Tuning a nanobody against a YCII-related protein

The starting design is a 119-residue nanobody modelled against the helices, strand and loops of a YCII-related domain-containing protein from an unclassified Sphingomonas.

Target: MRNYFCKYIPPRPDFMDTLTAEEAGLLMDQRAWQSDLFSRNVIVACGPVLDPTGSYGMAIYSIPESHDIAAITVLDPMVQAKIGHYEHFPLLELTACSGSHAAI

Starting binder: QVQLVESGGGLVQAGGSLRLSCAASGSISGILQQGWYRQAPGKQRELVATINAVGRIKYADSVKGRFTISRDNAKNTVYLQMNSLKPEDTAVYYCRHLSFSPREFAEYWGQGTQVTVSS

Predicted complex (target, then binder):
Amino acid sequence: MRNYFCKYIPPRPDFMDTLTAEEAGLLMDQRAWQSDLFSRNVIVACGPVLDPTGSYGMAIYSIPESHDIAAITVLDPMVQAKIGHYEHFPLLELTACSGSHAAI
Amino acid sequence: QVQLVESGGGLVQAGGSLRLSCAASGSISGILQQGWYRQAPGKQRELVATINAVGRIKYADSVKGRFTISRDNAKNTVYLQMNSLKPEDTAVYYCRHLSFSPREFAEYWGQGTQVTVSS
């Protein structure tokens, strides 16, 4: 298994301010797509990043080393609609706490 | 499910002031951004002011220094203080909320409130 830090980069810095009806609908589709990957343990963490230079979506993927991360992220409804793009970075190590609160 | 209701619009003479309010009914969790947009007759809807979840504020250039966005989280209410109003500010003003939670993204719009600035 290899972990990837992935950024979904919107097409413009003011994307959330200037959403079209189509783009808002595609964000709903993207969230549903991410939720499915999360339920299958393909995404292990995800959320929006409020970066002042342009907000973006982050997700941490855990996939077999034989698999291509780009072959997964190309299925994002936003990417399928040619809106925004991904950047992928392999993680050398992923350390995270459990959601059980038992260790913290 | 959030229902947004705008109030505070009306007729005002140039140089006057209005304060718009946007009250949200129901639970507001995962609020990513709140804001005000306006649409003048024959024009596209445009951003007026936004405030995001961490309190970062953005204004359209045409309203900077005259308009102030604020919020009261205890009342689930977002405000737009509009000072030094001009005829060009005449429009329907809409409240918008973006919600981003573990299970959904949602965009909510109010019905709009008319602002008319007479010369």

Numbering runs sequentially along each chain, not by an antibody scheme. In the binder's CDR3 loop, L98, F100 and F105 rest on a surface that includes target M16, L27, R31 and P48. Binder Q33, Y37, L47 and K58 surround target D17, while binder L32 and V54 lean on target L50. All structures and binding changes here are computed predictions, not measurements. Each mutant is compared with the reference, the best design so far.

Problem: Would the F100→M mutant be preferred over the starting design for engaging the target?

Solution: No, the reference is predicted to bind far better. Binder F100 lies against target R31 and P48, and with methionine no reliable pose emerges. A flexible chain seems a poor substitute for a flat ring here.

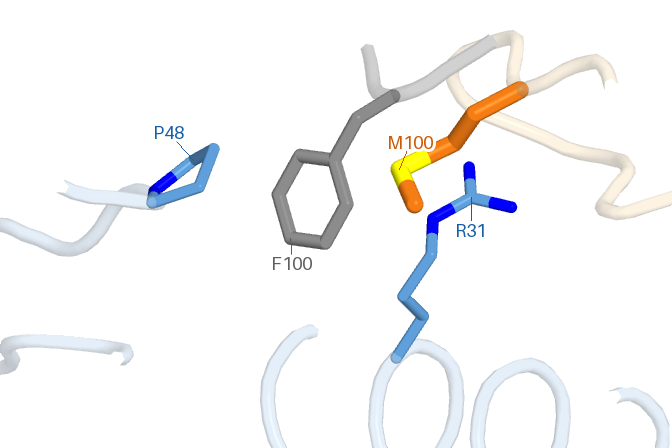
F100→M, with the old side chain gray, the new one orange, and target R31 and P48 blue. Here and below, any dashes link polar atoms that lie close in one sampled model; the description keeps to bonds found in a majority of the models.

Problem: Explain briefly how L32→S + R103→Y + F105→V changes binding.

Solution: It severely erodes predicted binding. Binder L32 covers target L50, and binder F105 spans target M16, L27, M28 and R31, whereas binder R103 is peripheral. The mutant has no dependable placement, plausibly because two hydrophobic side chains shrink.

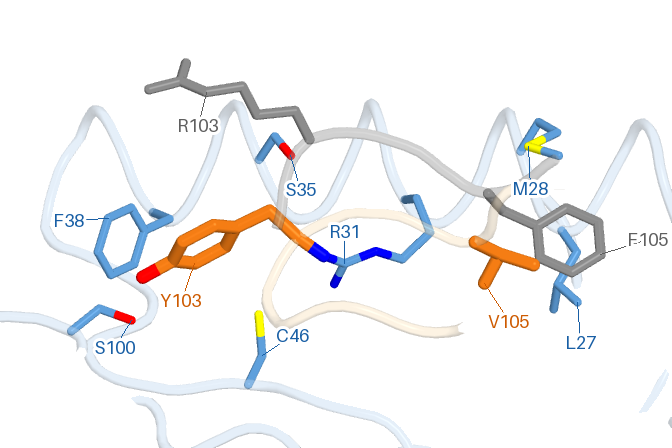
F105→V and R103→Y near target L27, M28, R31 and S35.

Problem: Should the S101→L mutant bind worse than the reference?

Solution: Yes, it is predicted to be far worse, with no settled pose. Binder S101 hydrogen-bonds to target R31 through backbone, which leucine also has, so this contact alone does not explain the loss.

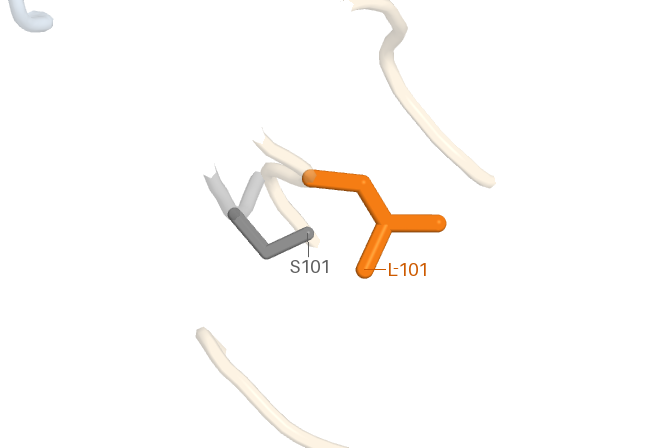
S101→L, overlaid on the earlier design's pose.

Problem: Is it true that L98→W would leave binding unaffected?

Solution: No, modelled binding drops sharply. Binder L98 nestles against target M16 and L19. The mutant cannot be placed confidently, suggesting that tryptophan is too bulky for this hydrophobic spot.

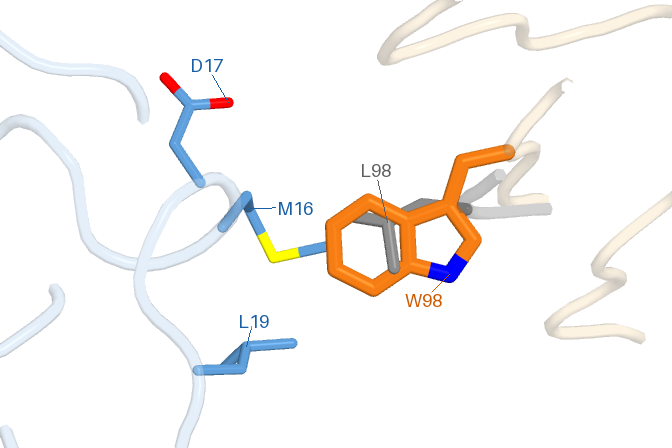
L98→W beside target M16, D17 and L19.

Problem: Would F100→W tighten or loosen the grip on the target?

Solution: Tighten it, by prediction. Binder W100 keeps the contacts with target R31 and P48 and adds C46 and G47. Glycine leaves the strand's backbone accessible, which probably suits the broader ring. This mutant becomes the reference.

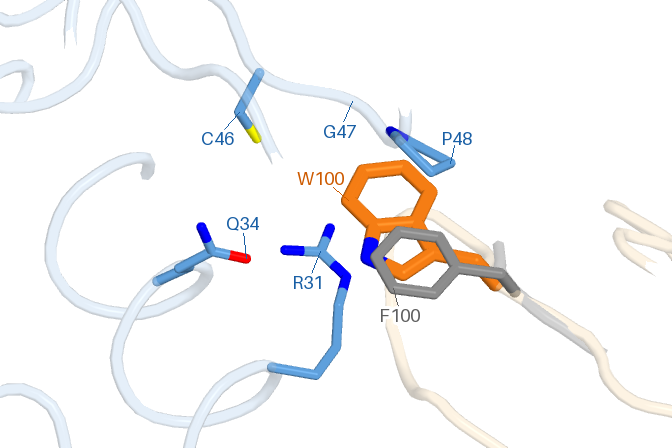
F100→W with target R31, Q34, C46, G47 and P48.

Problem: Is K58→H + R96→V + F105→V expected to keep, gain or lose binding?

Solution: It is expected to lose heavily, and no convincing pose remains. In the reference, binder K58 forms a salt bridge with target D17, binder R96 hydrogen-bonds to the backbone of target M16, and binder F105 covers the target helix. All three replacements are shorter, and any could be responsible.

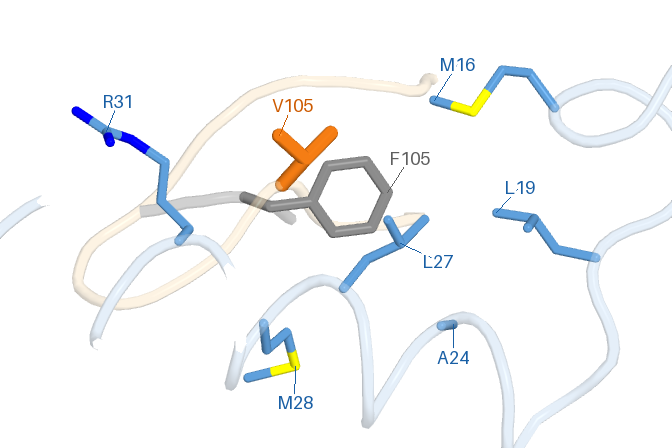
F105→V, overlaid on the earlier pose near target M16, L27, M28 and R31.

Problem: Would R96→W + P102→G be preferred over the reference?

Solution: No, computed binding strongly favors the reference, and the mutant's placement is uncertain. Tryptophan may forfeit binder R96's bond to target M16. Glycine may also slacken the loop where rigid binder P102 makes backbone hydrogen bonds to target R31 and S35.

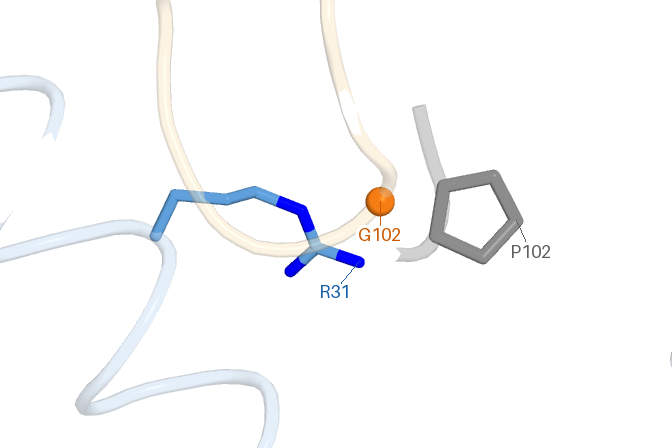
P102→G, overlaid on the earlier pose beside target R31.

Problem: How does R103→T + E107→M change binding?

Solution: It greatly boosts predicted binding. Binder position 103 only grazes target R31 and S35, before and after. Binder E107 skims target L19 and A24, whereas methionine settles onto A24, and an uncharged chain probably suits that nonpolar patch, though neither edit is tested alone. Target M16 also trades contact with binder F105 for binder L32. Both edits join the reference.

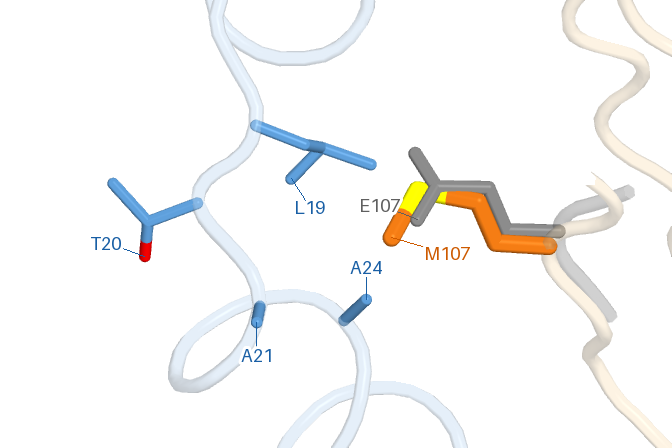
E107→M with target L19, T20, A21 and A24.

Problem: Should L32→W + F105→E + M107→I bind worse than the reference?

Solution: Yes, far worse in the prediction, which yields no trustworthy pose. In the reference, binder L32 touches target M16 and P48, while binder F105 and M107 share target A24. Charge on the helix's nonpolar face or crowding by tryptophan could explain the loss.

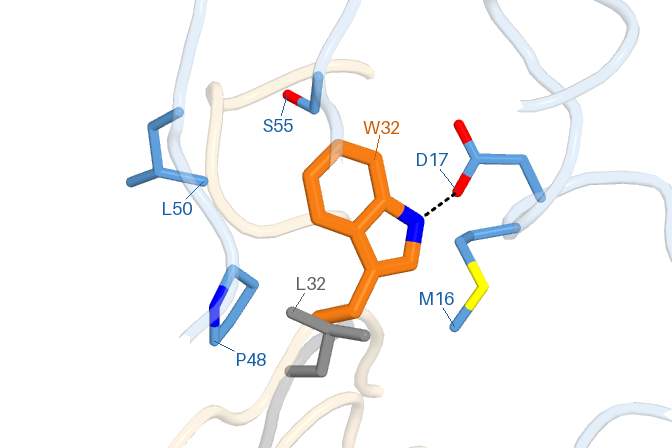
L32→W near target M16, D17, P48 and L50.

Problem: Would E104→D + F105→L leave binding unaffected?

Solution: No, predicted binding falls steeply. Either acid at binder position 104 merely brushes target R31. Binder L105 keeps target L27 and R31 but gives up A24 and M28, so reduced coverage is a likely cause. Binder L32 also leaves target M16, and the salt bridge to target D17 disappears.

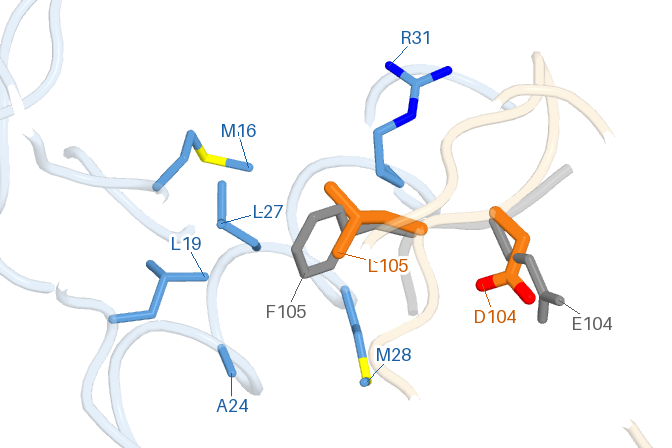
F105→L and E104→D with target A24, L27, M28 and R31.

Problem: Would K58→Y + P102→E + T103→W tighten or loosen the grip?

Solution: Loosen it greatly, as modelled, leaving no clear pose. Tyrosine removes the charge paired with target D17, glutamate replaces the proline bonded to target R31 and S35, and tryptophan adds bulk at a marginal contact. Their effects cannot be separated.

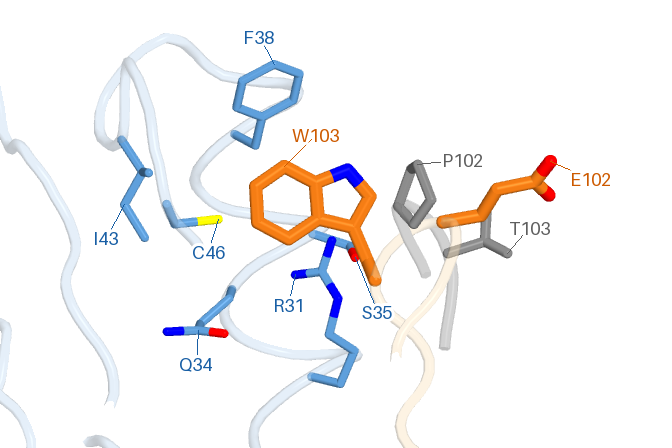
T103→W and P102→E, overlaid on the earlier pose near target R31, Q34, S35 and F38.

Problem: Would you expect T50→N + F105→Q to keep, gain or lose binding?

Solution: It is predicted to lose binding. Binder N50 preserves threonine's hydrogen bond to target D17, but polar binder Q105 abandons the ring's helix contacts and scarcely reaches target M28, making it the likelier cause. Binder A106 gains target A24, while binder L98 loses target L19 and binder P102 loses its bond to target R31.

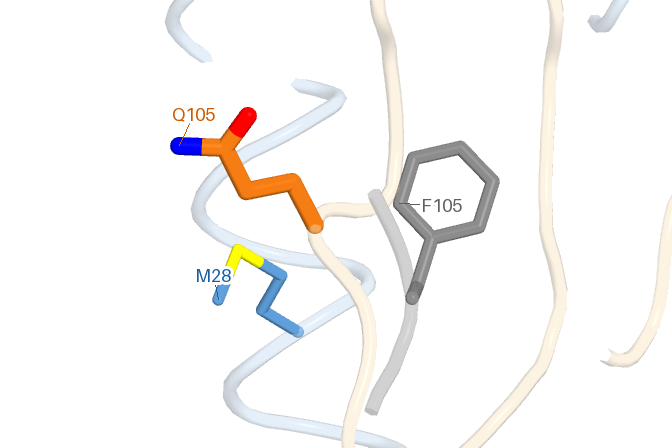
F105→Q near target M28, with the old binder overlaid on the new pose.

Problem: Would T50→V + R96→L be preferred for engaging the target?

Solution: No, the reference is computed to bind much better, and the mutant finds no secure placement. Binder T50 and R96 hydrogen-bond to target D17 and the backbone of target M16, respectively. Nonpolar side chains cannot make those bonds, which may explain the loss.

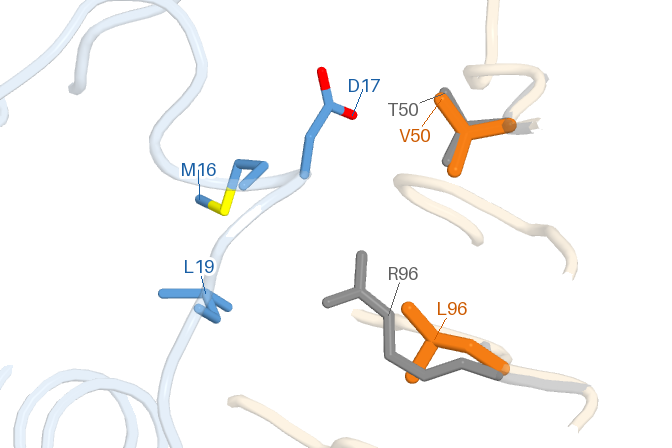
R96→L and T50→V, overlaid on the earlier pose near target M16, D17 and L19.

Problem: Explain briefly what A53→P + T103→P + F105→H does to binding.

Solution: It badly erodes modelled binding. Binder P53 gains firmer contact with target L50, and binder A106 reaches target M28. However, binder H105 only grazes M28, binder P103 has no consistent contact, and binder S101 and P102 lose their backbone bonds to target R31. The more polar ring or a proline-distorted loop may be responsible.

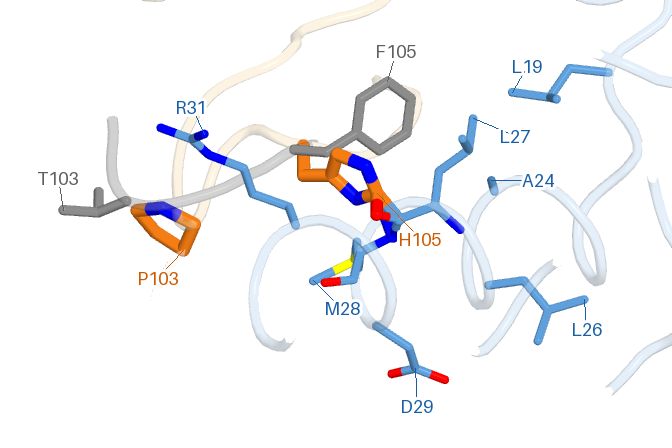
F105→H and T103→P with target A24, L27, M28 and R31.

Problem: Should N52→T + S101→T + A106→G bind worse than the reference?

Solution: No, it is predicted to bind better. Binder T52 rests on target L50, which asparagine hardly reaches. Binder T101 retains the backbone bond to target R31, and binder position 106 still lacks steady contact. Binder R56 shifts from target P52 to L50, while binder V54 and L32 release target L50 and M16, respectively. Repacking around L50 may help, but no edit is isolated. All three are kept.

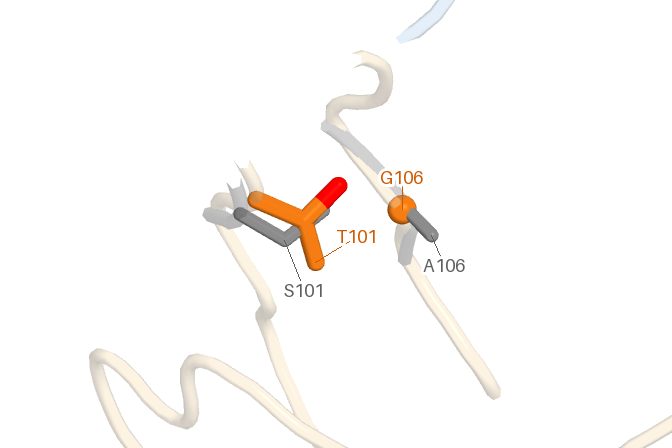
S101→T and A106→G in close-up.

Problem: Is it true that P102→D + F105→L would leave binding unaffected?

Solution: No, predicted binding plunges, and no reliable pose is found. Binder P102 bonds to target R31 and S35, and binder F105 now spans target M16, A24, L27, M28 and R31. Losing proline's rigidity, the ring's breadth, or both could be the cause.

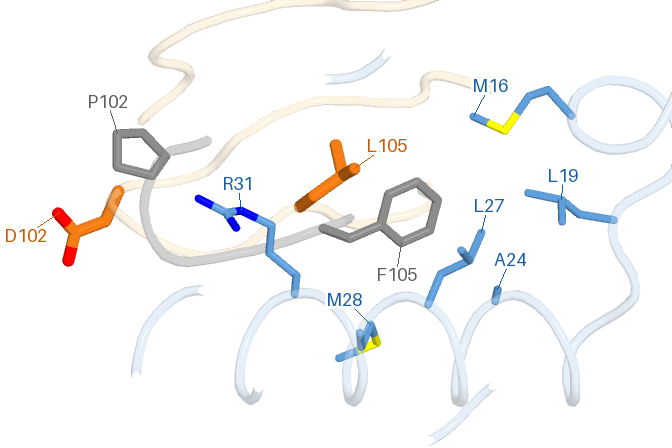
F105→L and P102→D, overlaid on the earlier pose near target A24, L27, M28 and R31.

The best design carries N52→T + F100→W + S101→T + R103→T + A106→G + E107→M. It has a confidently modelled interface and is predicted to bind far better than the start.

Final binder: QVQLVESGGGLVQAGGSLRLSCAASGSISGILQQGWYRQAPGKQRELVATITAVGRIKYADSVKGRFTISRDNAKNTVYLQMNSLKPEDTAVYYCRHLSWTPTEFGMYWGQGTQVTVSS

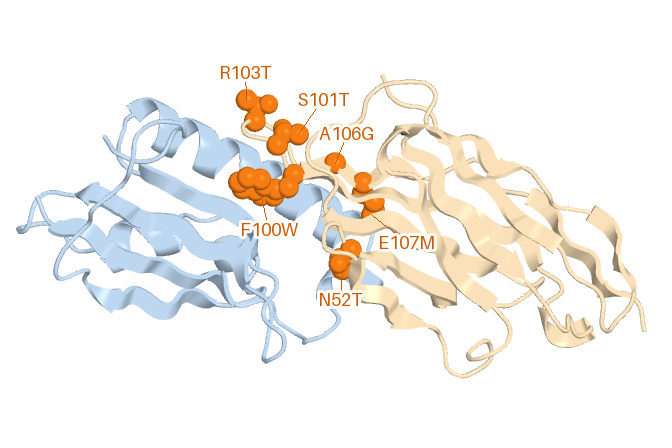
The final complex, with the target pale blue, the binder pale orange, and side chains that differ from the start as orange spheres.

The predictions favor a CDR3 that covers the target's nonpolar surface with well-fitted side chains. Binder position 100 prefers a broad aromatic against target R31, C46, G47 and P48: tryptophan beats phenylalanine, and methionine fares far worse. Leucine suits binder position 98, against target M16 and L19. Phenylalanine appears important at binder position 105, since every mutant replacing it loses ground, although each carries other edits. Binder M107 on target L19 and A24, and binder T52 on target L50, are favored as parts of combined edits.

The predictions also favor keeping the polar anchors: binder Q33, Y37 and positively charged K58 around target D17, binder R96 at the backbone of target M16, and the backbone bonds from binder T101 and P102 to the target helix. They argue against tryptophan at binder position 98, leucine at 101, and combinations that strip those anchors or put a smaller or more polar side chain at 105.